# Interface edits in a minibinder against a DUF305 domain-containing protein

The binder covered a largely helical surface of a DUF305 domain-containing protein from Hyphomicrobiales. One side of this surface presented hydrophobic side chains from the target's N-terminal region, and the other was rich in lysine and arginine. The starting design was a 67-residue minibinder with three helices.

Target sequence: MKVFPIAFMMTAAIGASAFTGSAFAQNVETVQMIAQHHKQPNEQKKINDHDEKAQAPSTIAYERANEKMHKNMMVPLTGDADQDFVRSMIPHHKGAIDMAKVVLRYGQDPKIKKLAENVINAQEKEIKEMQDWLNKHSKN

Starting binder sequence: QEELSEIELEKLYDAADDFYDSYEDYKNGQFDNPEAREFFKGMSEDEVKAIRALILLIEKILRRRNQ

Modelled complex:
Amino acid sequence: MKVFPIAFMMTAAIGASAFTGSAFAQNVETVQMIAQHHKQPNEQKKINDHDEKAQAPSTIAYERANEKMHKNMMVPLTGDADQDFVRSMIPHHKGAIDMAKVVLRYGQDPKIKKLAENVINAQEKEIKEMQDWLNKHSKN
Amino acid sequence: QEELSEIELEKLYDAADDFYDSYEDYKNGQFDNPEAREFFKGMSEDEVKAIRALILLIEKILRRRNQ
């Protein structure tokens, strides 16, 4: 059995949705602790020789978005150019959206934030189109 | 009153977002782990909404702190 403690993560997340001031902080810490026990150690995790200097939170978020995108884009190619495009482009677009959300959380430049909003809106629409296409053609 | 740091919030966001992505993969038939599939099959809609709400709340907090 390799069902990691998804149940622990979900239980704590549901508890965290009932937010008050100190209850919010306690619930979020509980979900964070459970999530750390849930996640499989990643062989690609960086050596944190600079733990005391701490990476910026945006750096952590960009690196995670990039890593997740590359992993999810490693789909087996079938030789069907339409399916291979769709199956790889969905995670590519999700990665671009993830990075755009990072700059919306931490960025300061309104011009860049506007660009990020446009990226999100356009690529969410494209993901939906690709998912609909895949659902119609995955049964053939 | 103690507040979570931006790094702590980002880590919580990552965990919640990873969970929600797995749920979406299950919903789209793209999740191939039988134990996780049984877990997601038993989830209520309110539980999923709670996870989504947590993600959105963290985004809101971080955007406000960084304006």

All structures and effects on binding were predicted rather than measured, and they may be mistaken. Each trial edited the best design so far, called the parent, and was compared with it.

## The hydrophobic face and the binder's C-terminal end

Trial 1 combined Glu6→Asp, Phe19→Leu, Phe31→Leu and Leu57→Gln, and was predicted to be advantageous. The binder shifted, with position 19 leaving target Ile6, Met9 and Met10 to graze Val31 and Ile34. Binder Phe39 gained contact with target Ile34 and His38, and binder Glu47 also reached Ile34. Gln57 kept leucine's contact with target Phe24, while its amide added a hydrogen bond to target Asn27. Asp6 touched target Tyr106 as well as Pro57, and position 31 stayed out of the interface. Better seating along the target helix may explain the gain, though no edit was isolated. All four were carried forward.

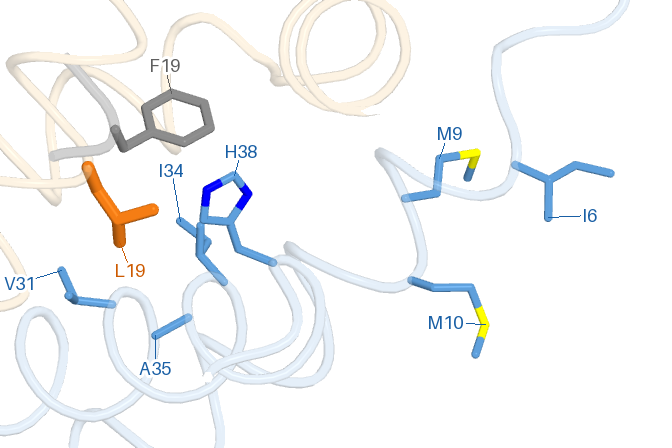
Phe19→Leu is shown near target Ile6, Met9, Met10, Val31 and Ile34, with the old side chain gray, the new one orange and target residues blue. In every panel, a dashed line is a polar contact in that particular model; the text follows the consensus of the predictions, so the two can differ.

In trial 2, Leu12→Ile and Leu62→Met lowered predicted affinity. In the parent, Leu12 lay against target Val28, and Leu62 against target Arg105 and Tyr106. The variant could not be placed reliably on the target, so there were no new contacts to explain the loss. Neither edit was kept.

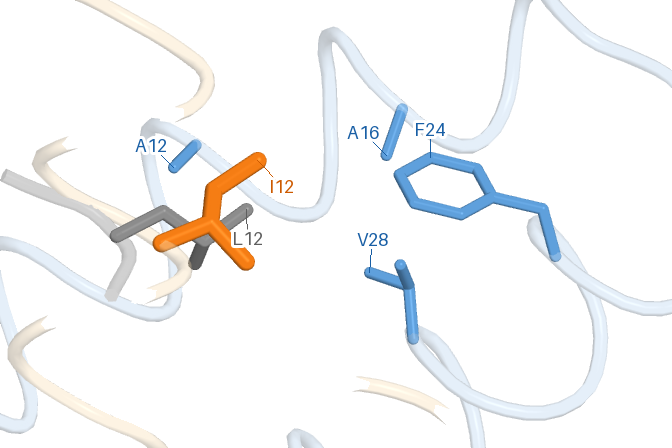
Leu12→Ile is shown with target Ala12, Ala16, Phe24 and Val28.

Glu35→Asp and Arg63→Lys, in trial 3, were predicted to be tolerated, with no clear change. Position 35 lost a marginal contact with target Lys39, and Lys63 only brushed target Leu104 and Arg105, whereas arginine had rested on Leu104. Both edits preserved charge at the rim, which probably limited their effect. The parent was retained.

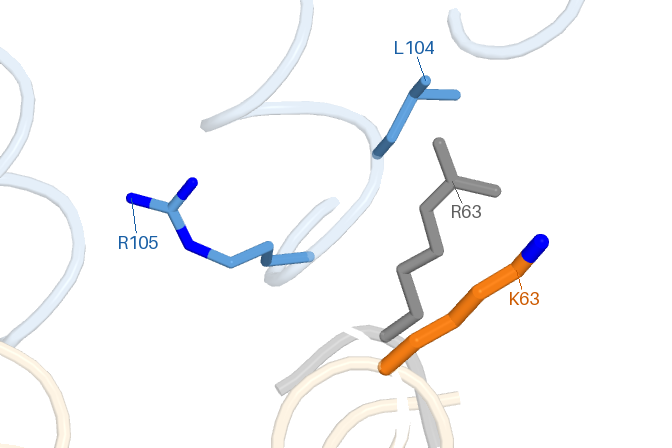
Arg63→Lys appears beside target Leu104 and Arg105.

Trial 4 made the single edit Phe40→Tyr, and predicted affinity was higher. Phenylalanine had made no consistent target contact, but tyrosine lay against target His38 and hydrogen-bonded to it. Its hydroxyl plausibly gave the aromatic ring a polar anchor on the imidazole. Elsewhere, binder Asp17 and Asp18 gained salt bridges to target Arg64, while Asp18 lost one to target Lys68. Tyr40 entered the parent.

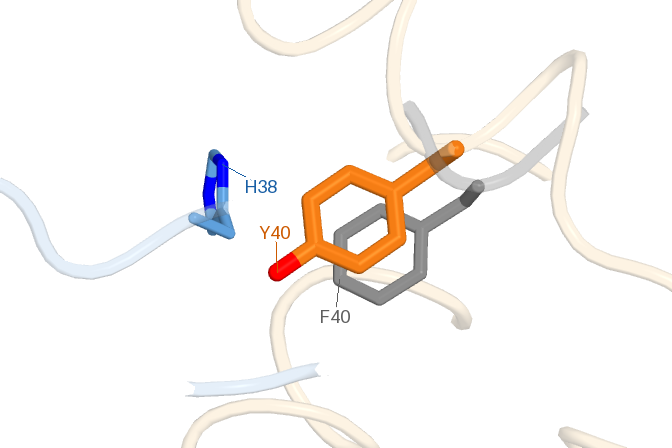
Phe40→Tyr is shown with target His38.

Trial 5 paired Leu12→Phe with Asp18→Asn and was predicted to be damaging. The larger Phe12 reached target Gln32 in addition to Val28. Neutral Asn18 exchanged a salt bridge with target Arg64 for a hydrogen bond to target Lys68, and binder Asp14 and Asp17 also lost their bridges to Arg64. Weaker charge pairing may have outweighed the added packing, although the phenylalanine could also have been at fault. The pair was discarded.

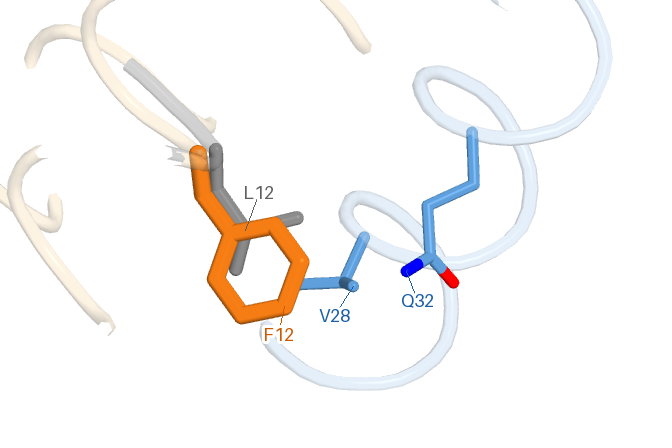
Leu12→Phe appears with target Val28 and Gln32.

## The binder's N-terminus and the basic patch

Gln1→Ser, in trial 6, left predicted affinity essentially unchanged. Neither residue engaged the target from this terminal loop position, consistent with the neutral outcome. Gln1 remained.

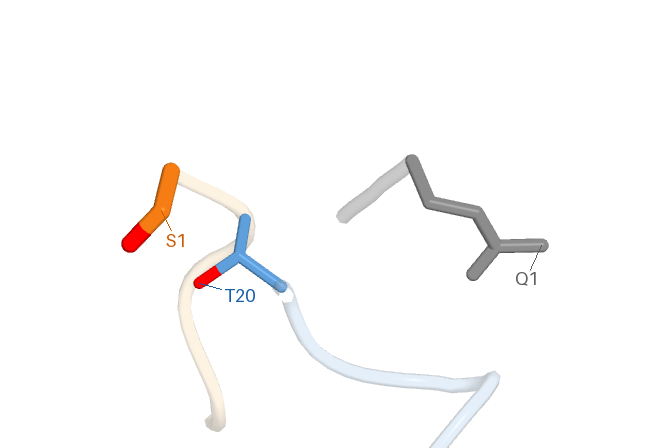
Gln1→Ser is shown near target Thr20, with the old binder superimposed on the new pose.

Trial 7 introduced Glu8→Gln and Lys11→Asp, which together were predicted to be advantageous. Neither original residue had a stable target partner. Gln8 made only a glancing contact with target Ile14, but Asp11 formed a salt bridge with target Arg64, taking over from binder Asp14 and Asp17. Binder Asp18 and Asp25 also gained bridges to target Lys68 and Lys94, respectively. Replacing a positive charge with a negative one opposite this basic patch was the likeliest explanation, though it was not tested alone. Both edits were carried forward.

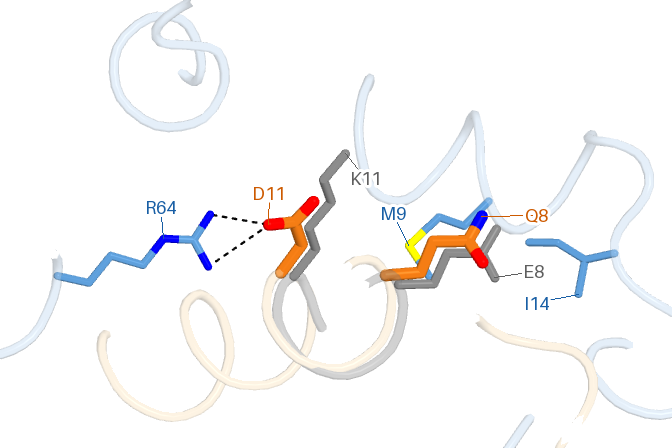
Lys11→Asp and Glu8→Gln are shown with target Met9, Ile14 and Arg64.

With Glu10→Met and Tyr40→Gln in trial 8, predicted affinity was lower. Glu10 had formed a salt bridge with target Arg105 and a hydrogen bond to target Tyr106. Methionine kept neither, although it settled against target Pro57, Ala61 and Tyr106. Gln40 lost tyrosine's hold on target His38, and the binder moved. Either loss of polar contacts could have contributed, and the parent stood.

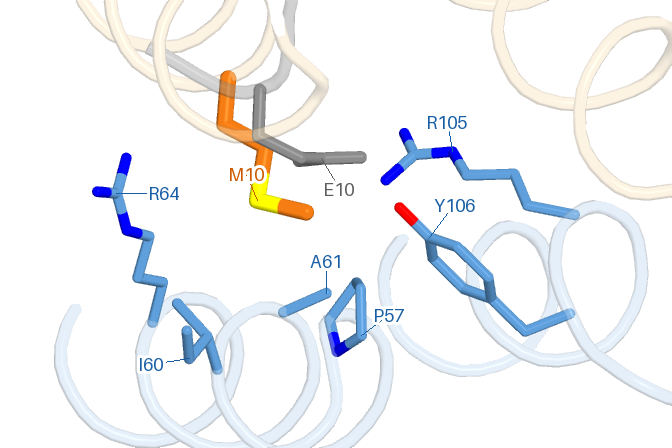
Glu10→Met is shown among target Pro57, Ala61, Arg64, Arg105 and Tyr106.

## Packing along the binder's first and third helices

Ala50→Leu, the only edit in trial 9, was predicted to be damaging. Alanine had sat against target Thr30, and leucine reached Asn27 as well. However, the binder changed position, and its Asp25 lost the salt bridge to target Lys94. This suggested that the site had too little room for leucine without disturbing contacts elsewhere. Ala50 was retained.

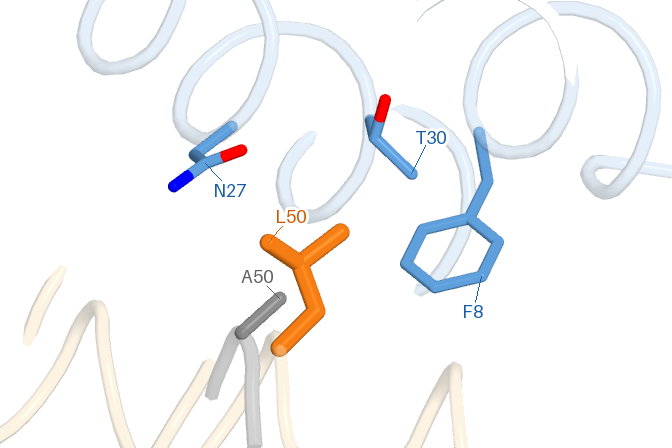
Ala50→Leu appears with target Phe8, Asn27 and Thr30.

Trial 10 combined Asp6→Trp, Ala16→Tyr, Asp21→Gln and Tyr40→Asn, and predicted affinity was far lower. In the parent, these positions had met target Pro57, Val31 (lightly), Lys68 and His38, respectively. The edits added two bulky rings while removing a salt-bridging acid and the hydrogen-bonding tyrosine. No dependable arrangement of the complex emerged, so the cause remained unresolved. All four were dropped.

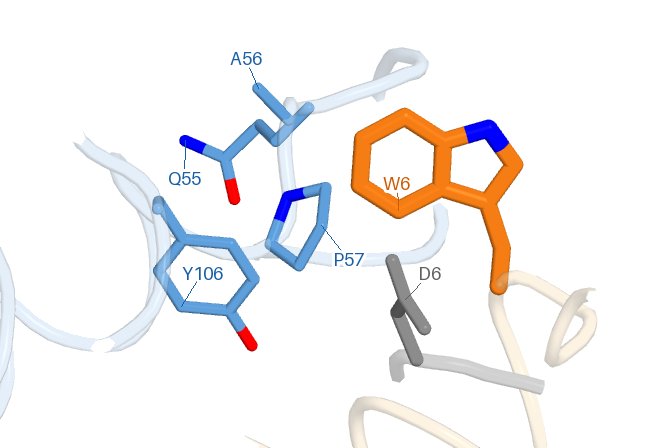
Asp6→Trp is shown near target Gln55, Ala56, Pro57 and Tyr106, with the variant superimposed on the parent's pose.

In trial 11, Leu9→Phe was predicted to be tolerated, without clear benefit. Leucine had only skimmed target Phe24, whereas phenylalanine made fuller contact with it. Binder Gln1 and Glu3 also reached target Phe19, but binder Leu62 lost contact with target Tyr106. These changes may have offset one another, and Leu9 stayed.

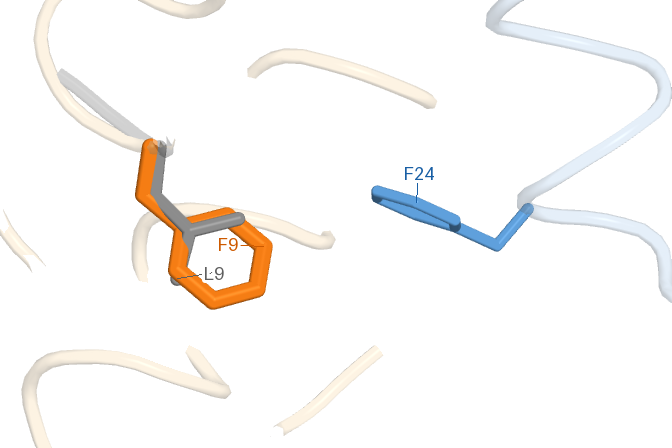
Leu9→Phe is shown beside target Phe24.

## Around target Arg64, Ile34 and His38

Asp11→Gln and Phe39→Asn lowered predicted affinity in trial 12. Gln11 gave up the salt bridge to target Arg64 and instead touched target Phe8 and Ile47. Phe39 had covered target Ile34, His37 and His38, whereas the smaller, polar asparagine made only a backbone hydrogen bond to His38. New bridges from binder Asp14 and Asp18 to target Arg64 apparently did not compensate. The two edits' effects could not be separated, and neither was kept.

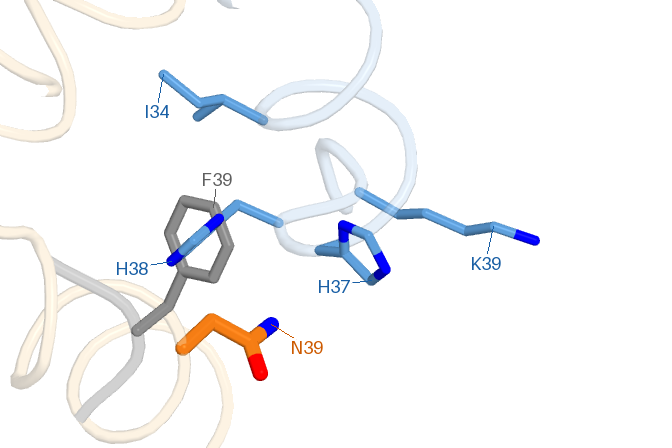
Phe39→Asn appears with target Ile34, His37, His38 and Lys39.

Trial 13 made the adjacent edits Asp14→Ala and Ala15→Ile, and predicted affinity was higher. Asp14 no longer formed a salt bridge in this parent, and alanine preserved its contact with target Arg64. Ile15 lightly touched target Val31 and Ala35, which alanine had not reached. These small contact changes did not clearly explain the gain. Alanine's helix preference, less crowding of negative charge or isoleucine's added hydrophobic surface may have helped. Both edits joined the parent.

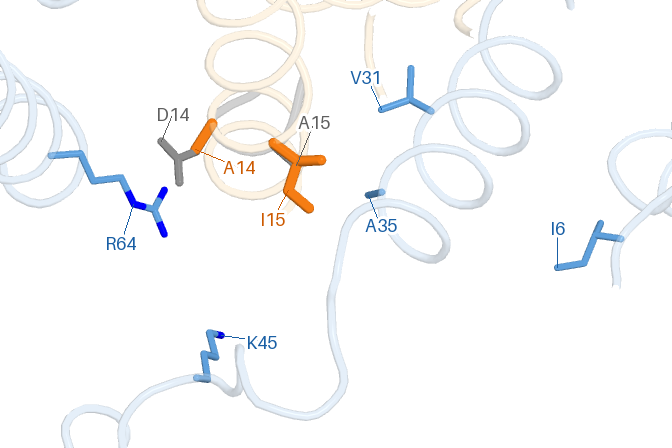
Asp14→Ala and Ala15→Ile are shown with target Val31, Ala35 and Arg64.

Glu24→Gln was predicted to be neutral in trial 14. The position had no persistent target partner with or without its charge, and the parent kept glutamate.

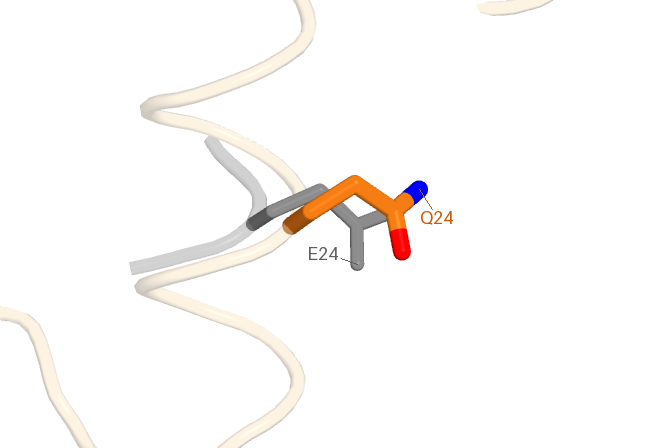
Glu24→Gln is shown with no target residue near enough to be drawn.

Trial 15 brought together Asp6→Gln, Asp11→Leu, Glu47→Phe and Ala53→Ser, a set predicted to be damaging. Position 6 still touched target Pro57, and position 53 still grazed target Asn27. Phe47 extended glutamate's contact with target Ile34 to Thr30 and Met33. Leu11 could not pair with target Arg64, which bridged to binder Asp17 and Asp18 instead and lost its backbone hydrogen bond with binder Glu10. The resemblance to trial 12 suggested that the placement of the acid mattered, although other edits accompanied its removal both times. The parent was unchanged.

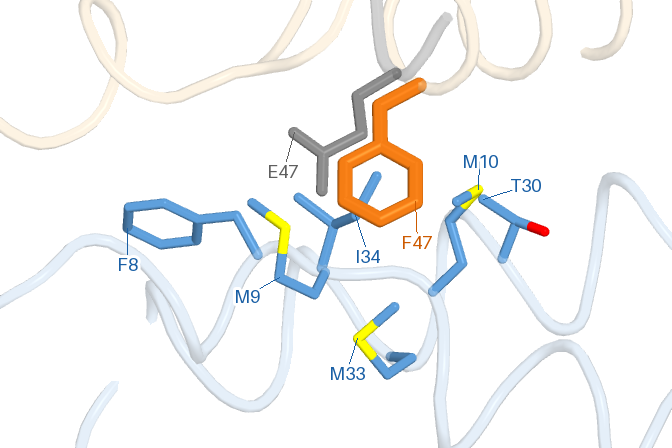
Glu47→Phe is shown near target Thr30, Met33 and Ile34.

After Glu2→Asp and Leu19→Ala in trial 16, predicted affinity was lower. Position 2 remained clear of the target. Leu19 had by now settled against target Ile34 and His38, whereas alanine scarcely reached target Ile34 and Gln40. Binder Tyr40 also lost its hydrogen bond to His38. Shortening residue 19 probably loosened this cluster, and the edits were not adopted.

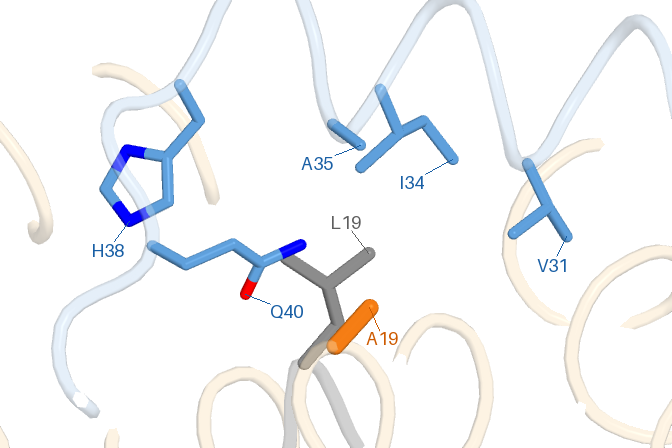
Leu19→Ala appears with target Val31, Ile34, Ala35, His38 and Gln40.

## The rim near the target's C-terminal helix

Trial 17 combined Gln1→Ser, Gln30→Leu, Arg52→Lys and Lys60→Arg, and predicted affinity stayed about level. Position 30 exchanged faint contacts with target Gln131 and Leu134 for similarly faint ones with Arg87, Ile90 and Leu134. The other three positions lay outside the interface before and after, consistent with the lack of effect. None of the edits was carried forward.

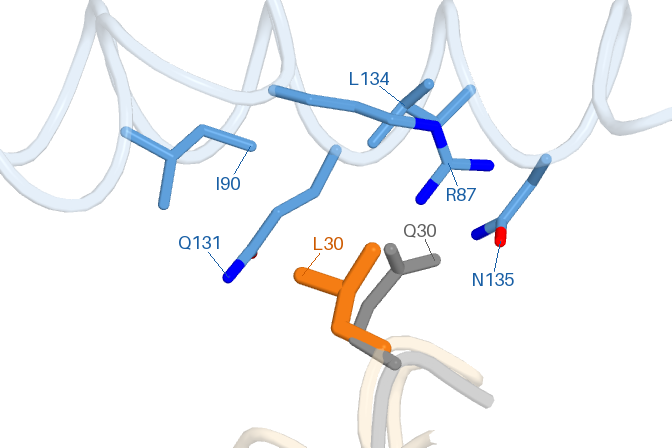
Gln30→Leu is shown with target Arg87, Ile90, Gln131, Leu134 and Asn135.

## The whole interface

The best design came from trial 13, and its predicted affinity was far higher than that of the starting binder. It carried Glu6→Asp, Glu8→Gln, Lys11→Asp, Asp14→Ala, Ala15→Ile, Phe19→Leu, Phe31→Leu, Phe40→Tyr and Leu57→Gln, and its interface was modelled with confidence.

Final binder sequence: QEELSDIQLEDLYAIADDLYDSYEDYKNGQLDNPEAREFYKGMSEDEVKAIRALILQIEKILRRRNQ

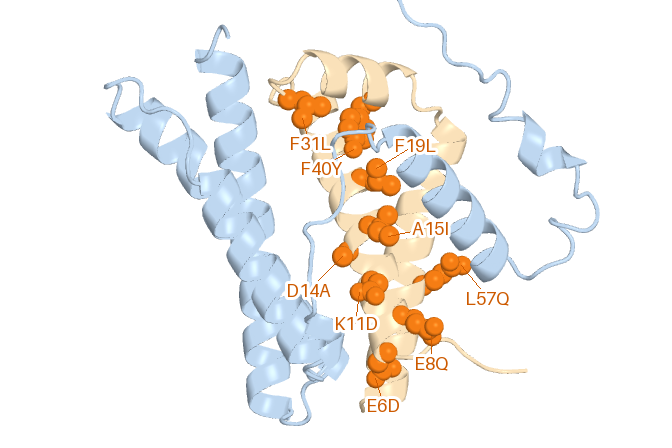
The final complex is shown with the target pale blue, the binder pale orange and side chains that differ from the start as orange spheres.

On the target's basic side, the predictions favored a binder helix with well-placed acids. Binder Glu10 paired with target Arg105 and Tyr106, and binder Asp11 with target Arg64. Further along, binder Asp17, Asp18 and Asp21 gathered at target Lys68, and binder Asp25 reached target Lys94. Not every acid appeared necessary, since alanine served at binder position 14.

Along the target helix from Phe24 to His38, the predictions favored hydrophobic side chains of suitable size, supported by hydrogen bonds. The binder supplied leucines at 12, 19 and 54, an aromatic ring at 39 and a small alanine at 50. Its Gln57 bonded to target Asn27 and its Tyr40 to target His38. The preferences for Tyr40 and Ala50 were the best supported, because single edits isolated them.

The predictions argued against added bulk at binder position 50 and, less directly, against neutralizing positions 10, 11 or 18, replacing Leu12, or shrinking residues 19, 39 or 40. Edits at the rim and on outward-facing positions generally offered little predicted benefit.